Engineer: The binder covers a mostly helical surface, with a few adjoining loops, on a beta-lactamase from an unclassified Campylobacter. It is an antibody Fv, and the target sequence may be just one domain of the protein.

Target: MRILLACVFMFIQIFADQSDITQEMSALEQGCKNSVAKDCYRLGIIFEMQKNQAKAAEYYNLGCELGNMSACHDFAIISLEIPDANKSKIGD

Starting design: VH: EVKLLESGGGLVKPGGSLKLSCTASGIKLKDNRMSWVRQIPEKRLEWVASIAYNGDTFYPDSVAGRFTISRDNVRNILYLQMSSLRSEDTALYYCARGPPLSYWGQGTLVTVSS VL: DIVMTQAAFSNPVTLGTSASISCRSTKSLEGSDGDYNLYWYLQKPGQSPQLLIYQLELRFSGVPNRFSSSGSGTDFTLRISRVEAEDVGVYYCAQKRGSSYTFGGGTKLEIK

Predicted structure:
């Protein structure tokens, strides 16, 4: 019985945390769609922390286009063009 | 579950060199920005290096030219090469995912003393 | 050249009451469209720092809603409602500008 109650409390905490982030992301998504540049930037940060680089880059780019300069910087940082050290050797 | 484990700290004389390692699991270094942050005992934290997805590196003036961050994306190991070490470089060195610095290792102690 | 300043100690608090931790920057941290790259970290005794707050007011995953952060310009505050014993530690504010990151000196939260 104690173990079951502890599991129930842990599940309640997990669901509360997920609901909180989901509401936050939904509000940011609406703000980004309504051209609130910082909301696009904040979505990019959340997706990057969730290991979703493609979505992070997408939202950083949208924030940058809307005038958030932090989003412009982070878009440049997250944009994957792997440095090709062999290109410089070939140019020799 | 993200785990970061630093190693390679130790005692070194001023002017010396050390290479720190950070073994990562639960994230791929090629898909994350990574940073080194140091903590002088009972004092503030200081950012000392970052590496971006494309391999671009960034440093504060306090360590620029002396420290080099690098990574091995195959072995999933982050490095900090430190040279021309000074007594003020004495600190606990953390690797961290970010920014935001959302996951941190345990730290490895570097002591620079005569 | 942004310096982040914090008092070394908070006033000791009674369990279950509220605490506030202040952070000040030497320059405005306001971004191009009114956002802030301001962070809060907690370092519990014997542990590594952990992220609490990013973008001035957003809680990191798993951080209870009794932690909140506000401010503008150069003045920022972390509030902890209903302080618990596990909240003991050193709280650091930090800012990011471009790829540069600077931290405050930390504020130790103490329980009466």
């Amino acid at each position: 019985m104690r173990i079951l109650l502890a599991c129930v409390f842990m599940f309640i905490q997990i669901f509360a945390d997920q609901s909180d982030i989901t509401q936050e992301m939904s509000a940011l998504e609406q703000g980004c769609k309504n051209s609130v540049a910082k909301d696009c930037y904040r979505l990019g940060i959340i997706f990057e922390m969730q290991k979703n680089q493609a979505k992070a880059a997408e939202y950083y780019n949208l924030g940058c286009e809307l005038g958030n300069m932090s989003a412009c910087h982070d878009f440049a940082i997250i944009s994957l063009e792997i440095p090709d050290a062999n290109k410089s050797k070939i140019g020799d | 579950e993200v785990k970061l484990l630093e190693s390679g700290g130790g005692l070194v004389k001023p002017g010396g060199s050390l290479k720190l390692s950070c073994t990562a699991s639960g994230i791929k270094l090629k898909d994350n920005r990574m940073s080194w942050v140091r903590q002088i005992p009972e004092k503030r934290l200081e950012w000392v290096a970052s590496i971006a997805y494309n391999g671009d590196t960034f440093y504060p003036d306090s360590v620029a030219g002396r420290f080099t961050i690098s990574r091995d994306n195959v072995r999933n190991i982050l490095y900090l090469q430190m040279s021309s070490l000074r007594s003020e470089d004495t600190a606990l060195y953390y690797c961290a995912r970010g920014p935001p610095l959302s996951y941190w290792g345990q730290g490895t102690l570097v002591t620079v003393s005569s | 050249d942004i310096v982040m300043t914090q008092a070394a100690f908070s006033n000791p608090v009674t369990l279950g009451t509220s605490a506030s931790i202040s952070c000040r920057s030497t320059k405005s941290l306001e971004g191009s469209d009114g956002d802030y790259n301001l962070y809060w970290y907690l370092q519990k005794p014997g542990q590594s720092p952990q992220l609490l707050i990013y973008q001035l007011e957003l809680r990191f995953s798993g951080v209870p809603n009794r932690f909140s952060s506000s401010g503008s310009g150069t003045d920022f505050t972390l509030r902890i409602s209903r302080v618990e014993a596990e909240d003991v530690g050193v709280y650091y504010c930090a800012q990011k500008r471009g790829s540069s990151y600077t931290f405050g000196g930390g504020t130790k939260l103490e329980i009466k």

How do the two meet?

Analyst: Every structure and outcome here is computed, and none rests on a binding measurement. Numbering runs sequentially along each chain, with no antibody scheme. Binder residues are marked heavy or light, and the rest belong to the target. The surface offers hydrophobic I45, M49 and I77, basic K38, R42 and K51, and acidic E48 and D74. Each variant is built on the best design so far, the incumbent, and compared with it.

Engineer: What happens with light N37->R and light E57->W?

Analyst: Predicted binding is greatly reduced. In the starting design, light N37 hydrogen-bonds to S70, and light E57 forms a salt bridge with R42. The variant cannot be placed reliably on the target, so its contacts are unknown. Tryptophan cannot keep that salt bridge, but either mutation could be responsible.

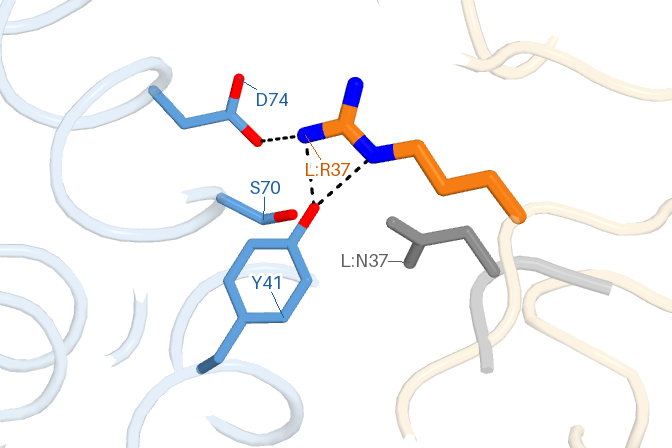
Light N37->R near target Y41, S70 and D74, with the old side chain gray, the new one orange and target residues blue. Each close-up shows one of several predicted models, with close polar atoms joined by dashes; some don't hold up in repeat predictions, and the text doesn't count them.

Engineer: What about light G34->Q with light Y54->S?

Analyst: This pair sharply reduces predicted binding. Light Y54, a framework residue, lies against I45, I46 and M49, whereas serine makes no lasting contact. Light Q34 only grazes K38, where glycine has no steady partner, and light L58 leaves R42. Stripping an aromatic ring from the hydrophobic patch is a plausible cost, though it is not isolated.

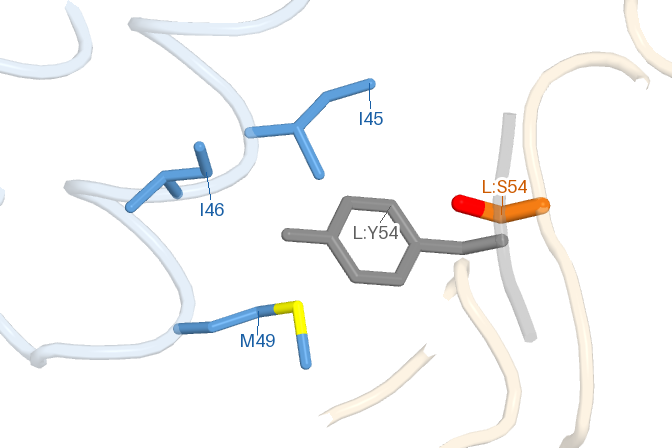
Light Y54->S beside target I45, I46 and M49.

Engineer: How do heavy P100->W and light Q55->M fare?

Analyst: Predicted binding is much reduced. Heavy P100 rests on I45 and M49, while light Q55 touches Y41, R42 and I45 and hydrogen-bonds to R42. No dependable pose emerges for the variant. Tryptophan may be too bulky, and methionine lacks glutamine's hydrogen-bonding amide, but both explanations are conjecture.

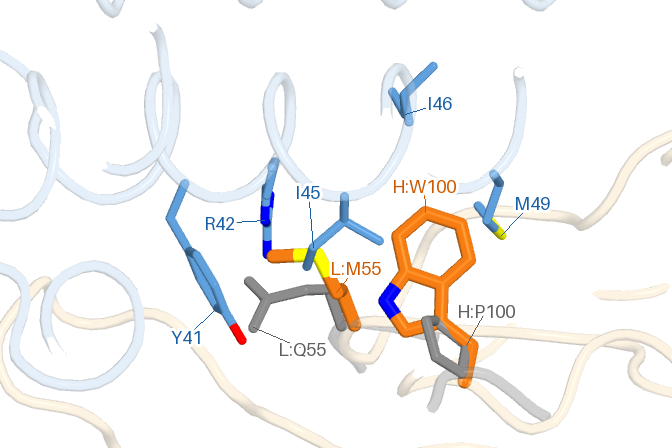
Light Q55->M and heavy P100->W, overlaid on the earlier design's pose, with target Y41, R42, I45, I46 and M49.

Engineer: And light E57->D together with light L58->F?

Analyst: They reduce predicted binding by a wide margin. The shorter aspartate still pairs with R42. Phenylalanine keeps leucine's contact with R42 and exchanges E24 for L28, while light Q55 loses a hydrogen bond to R42. The arrangement around this arginine may matter as well as the charge pairing.

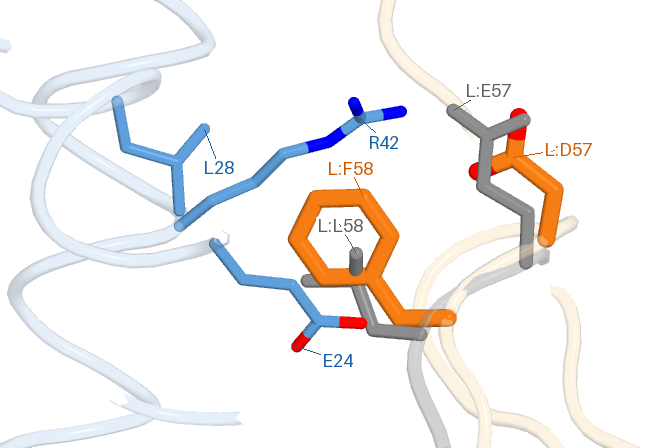
Light E57->D and light L58->F with target E24, L28 and R42.

Engineer: What comes of heavy G26->Q and light L58->R?

Analyst: Predicted binding is again greatly reduced, so the starting design remains the incumbent. Heavy Q26 preserves the backbone hydrogen bond to K51. Light R58 adds a salt bridge with E24 but brings positive charge close to R42, which loses a hydrogen bond from light Q55 and its packing with light E57. Repulsion there could outweigh the new bridge.

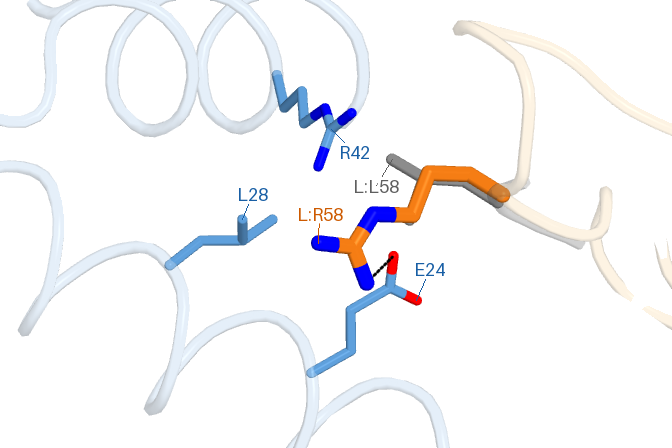
Light L58->R among target E24, L28 and R42.

Engineer: How about heavy N54->K with light S99->E?

Analyst: Predicted binding is improved, and this variant becomes the incumbent. Heavy N54 only brushes A76 and I77, but lysine lies against L80 and hydrogen-bonds to its backbone. Light E99 keeps serine's hydrogen bond to H73 and adds packing with H73 and I77, despite the nearby negative charge of D74. Meanwhile light D33 gains contact with A37 and loses its bond to N68. Longer reach may help at either mutated site.

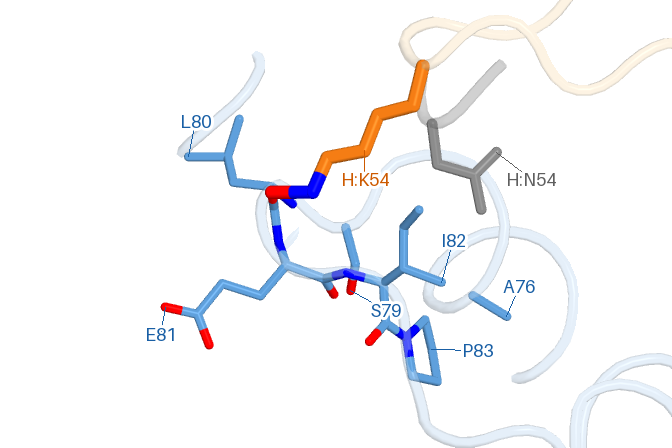
Heavy N54->K near target A76, S79, L80 and E81.

Engineer: What do light D33->S and light K96->R do?

Analyst: They improve predicted binding, and both are carried forward. Serine gives up aspartate's hydrogen bonds to the backbone of A37 and K38, but stays against K38 and restores the bond to N68. Arginine keeps lysine's salt bridge with D74 and also hydrogen-bonds to Y41, as its broad guanidinium group allows. Light N37 loses its bond to S70 and settles against Y41. The polar network probably fits better, though neither mutation can claim the gain alone.

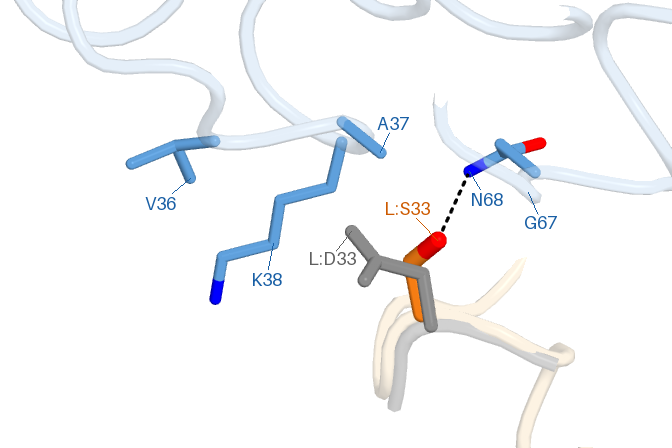
Light D33->S with target A37, K38, G67 and N68.

Engineer: What is the result of light S33->H plus light E99->L?

Analyst: Predicted binding is reduced. Histidine trades serine's contacts with K38 and N68 for packing with A37 and G67 and hydrogen bonds to the backbone of L66 and G67. Leucine loses glutamate's bond to H73 and only skims H73 and I77. The new contacts apparently do not make up for those lost.

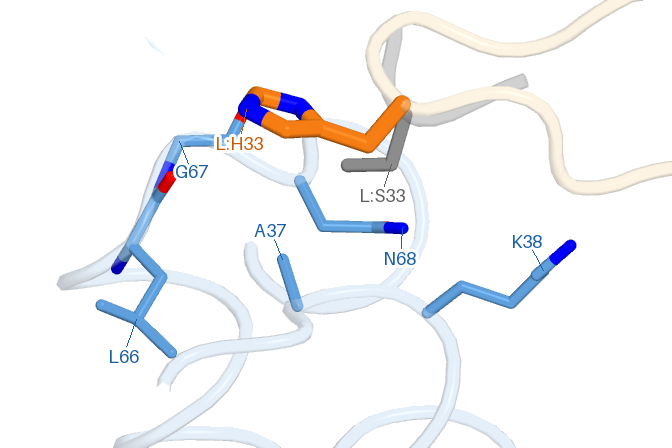
Light S33->H beside target A37, K38, L66, G67 and N68.

Engineer: And light S32->F with light E99->M?

Analyst: That also reduces predicted binding. Phenylalanine still touches M69, but serine's hydrogen bonds to the backbone of G67 and M69 disappear. Methionine lets go of H73 and hardly reaches I77, and heavy I27 slips off K51. Both mutations put nonpolar groups where polar ones have partners, which may explain the decline.

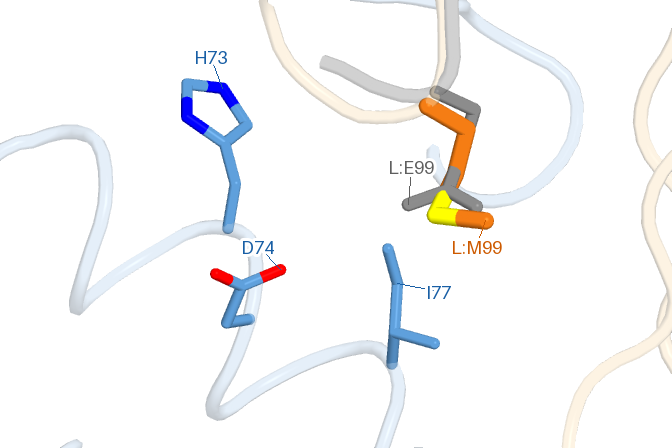
Light E99->M near target H73, D74 and I77.

Engineer: Where do heavy G26->N and light G98->S lead?

Analyst: Predicted binding is essentially unchanged, and the incumbent stays. The bond from heavy position 26 to K51 survives, presumably because it uses the backbone. Light S98 meets H73 more fully than glycine does, but light E99 stops packing there and heavy I27 loses K51. The gain and losses may cancel.

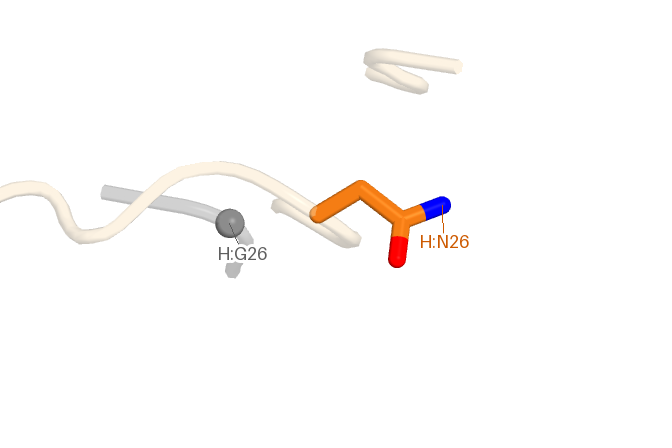
Heavy G26->N, with no target residue near enough to be drawn.

Engineer: What about heavy K54->N and light D35->E?

Analyst: They leave predicted binding about unchanged, so neither is kept. The restored asparagine has only a faint contact with L80. Light E35 retains aspartate's contacts with K38 and N68, reaches Y41 and hydrogen-bonds to S70. Elsewhere light Y54 gains I46 and heavy P100 loses I45. Either the lysine contributes little or the longer acid compensates for its removal.

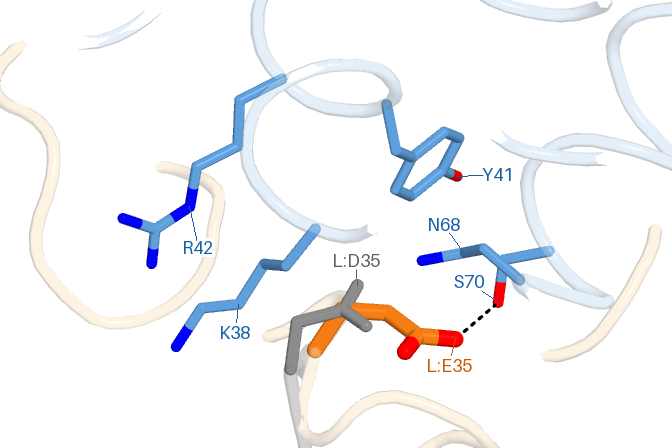
Light D35->E with target K38, Y41, N68 and S70.

Engineer: How does the variant with heavy R33->N and light N37->R compare?

Analyst: Its predicted binding is greatly reduced. Heavy R33 forms salt bridges with E48 and D74 and leans on I77, whereas asparagine offers just a hydrogen bond to E48. Light R37 leaves Y41 to bond with S70 and pair with D74. The pose shifts, breaking hydrogen bonds from heavy Y53 to E48, heavy R97 to the M49 backbone and light R96 to Y41. An arginine arriving from another position seems a poor substitute.

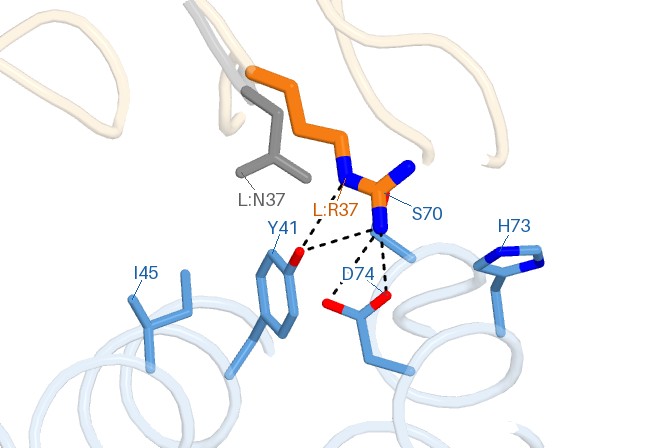
Light N37->R among target Y41, S70, H73 and D74.

Engineer: What happens with light N37->L and light E99->T?

Analyst: Here predicted binding is reduced. Leucine stays against Y41 but cannot make asparagine's hydrogen bond. The short threonine scarcely meets H73, losing that hydrogen bond and the I77 contact. Heavy I27, heavy R97 and heavy P100 also shed contacts. Every replacement of light E99 so far loses the H73 bond, which suggests it matters, although each comes with a second mutation.

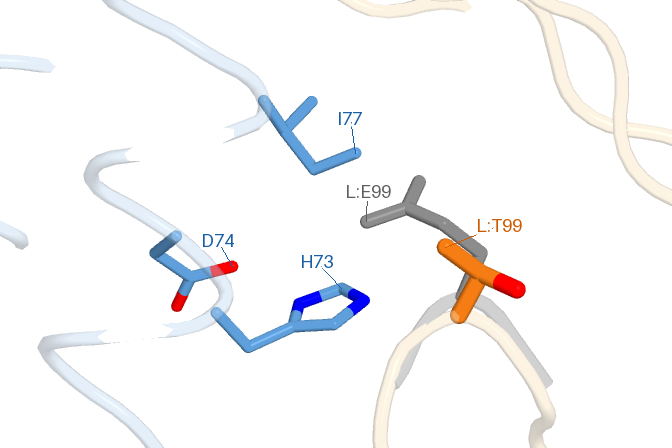
Light E99->T beside target H73, D74 and I77.

Engineer: And if light N37->L is paired with light L58->G?

Analyst: Predicted binding is reduced with this pairing too. Light L37 again touches Y41 without a hydrogen bond, and glycine removes most of the contact that light L58 makes with R42. Light Q55 loses Y41, heavy P100 loses I45 and heavy I27 loses K51. The missing bond, the missing packing or both could be the cause.

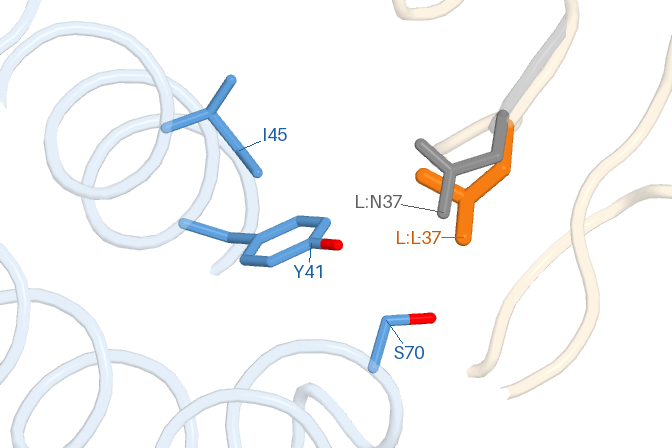
Light N37->L near target Y41, I45 and S70.

Engineer: What comes of heavy R33->N with heavy K54->S?

Analyst: The pair reduces predicted binding. Serine maintains lysine's contact with L80, but heavy N33 only grazes E48, and the salt bridges to E48 and D74 are gone. Heavy F58 also leaves I77, and heavy R97 loses its bonds to the backbone of E48 and M49. Both variants lacking heavy R33 do worse, consistent with these acids favoring a positive partner there.

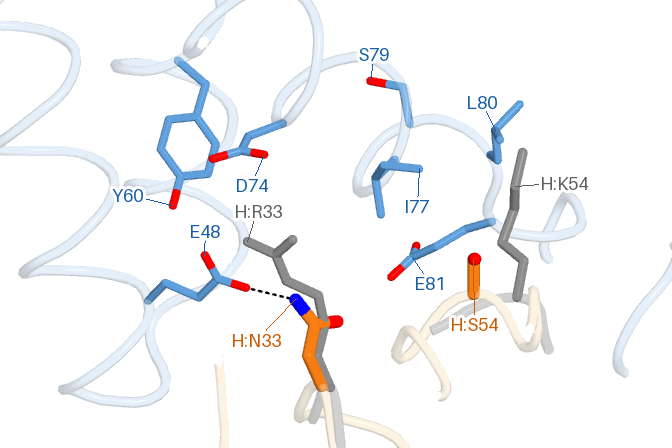
Heavy R33->N and heavy K54->S with target E48, D74, I77 and L80.

Engineer: How do heavy I27->E and heavy Y53->I fare?

Analyst: Predicted binding is roughly unchanged, and the incumbent holds. Glutamate stays against K51 and adds a salt bridge to it. Isoleucine covers Q53 and I78 as tyrosine does, but lacks the hydroxyl that bonds to E48. Heavy K54 gains a bond to the A76 backbone, while heavy R97 loses one to the E48 backbone and light E99 stops packing against H73. These changes may offset one another.

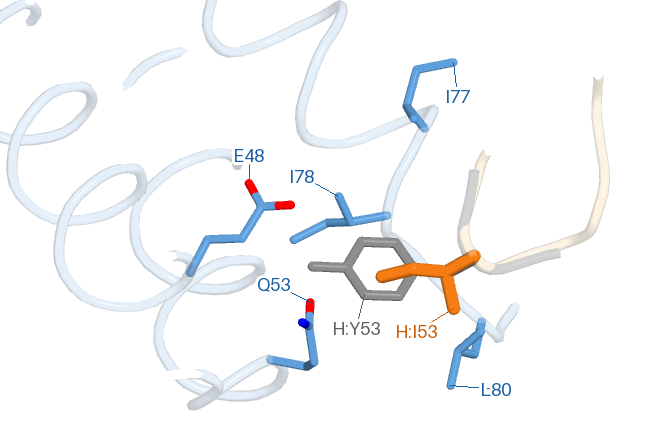
Heavy Y53->I beside target E48, Q53, I77 and I78.

Engineer: What about heavy F58->Y with light F60->I?

Analyst: They leave predicted binding effectively unchanged, and neither is adopted. Tyrosine rests on I77 and isoleucine on M49, just as the phenylalanines do. Both sites seem to accept another side chain that supplies nonpolar surface.

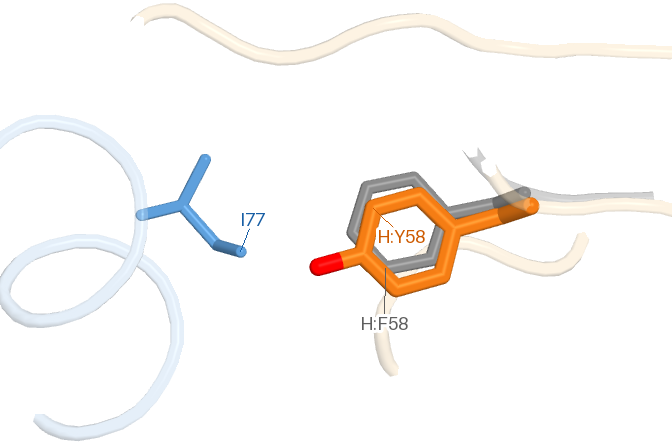
Heavy F58->Y next to target I77.

Engineer: Which design is best overall?

Analyst: It is the incumbent carrying heavy N54->K, light D33->S, light K96->R and light S99->E. Its predicted binding is greatly improved over the start, and its interface is modelled with confidence.

Final design: VH: EVKLLESGGGLVKPGGSLKLSCTASGIKLKDNRMSWVRQIPEKRLEWVASIAYKGDTFYPDSVAGRFTISRDNVRNILYLQMSSLRSEDTALYYCARGPPLSYWGQGTLVTVSS VL: DIVMTQAAFSNPVTLGTSASISCRSTKSLEGSSGDYNLYWYLQKPGQSPQLLIYQLELRFSGVPNRFSSSGSGTDFTLRISRVEAEDVGVYYCAQRRGESYTFGGGTKLEIK

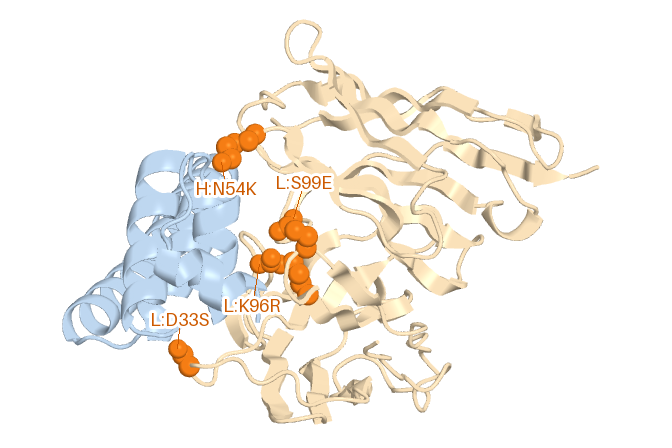
The whole final complex, with the target pale blue, the binder pale orange and side chains that differ from the start as orange spheres.

Engineer: So what does this target want from a binder?

Analyst: The mutations all come in pairs, so individual roles are inferred. The predictions favor nonpolar cover over I45 and M49, supplied by the ring of light Y54 and the compact heavy P100. Around that patch they favor well-placed charges: arginine at heavy 33 for E48 and D74, arginine at light 96 for D74 and Y41, and glutamate at light 57 for R42, flanked by the amide of light Q55 and the aliphatic light L58.

They also favor hydrogen-bonding side chains, with serines at light 32 and light 33 along G67 to M69, asparagine at light 37 for Y41, and glutamate at light 99 reaching H73 and I77. Heavy positions 26, 27, 53, 54 and 58 and light positions 35, 60 and 98 appear to allow some variation.

The predictions argue against shrinking light Y54, removing heavy R33, putting arginine at light 37, adding bulk or positive charge beside R42, and replacing the light chain's hydrogen-bonding groups with nonpolar ones. Even a new salt bridge brings no predicted gain when established contacts are lost along with it.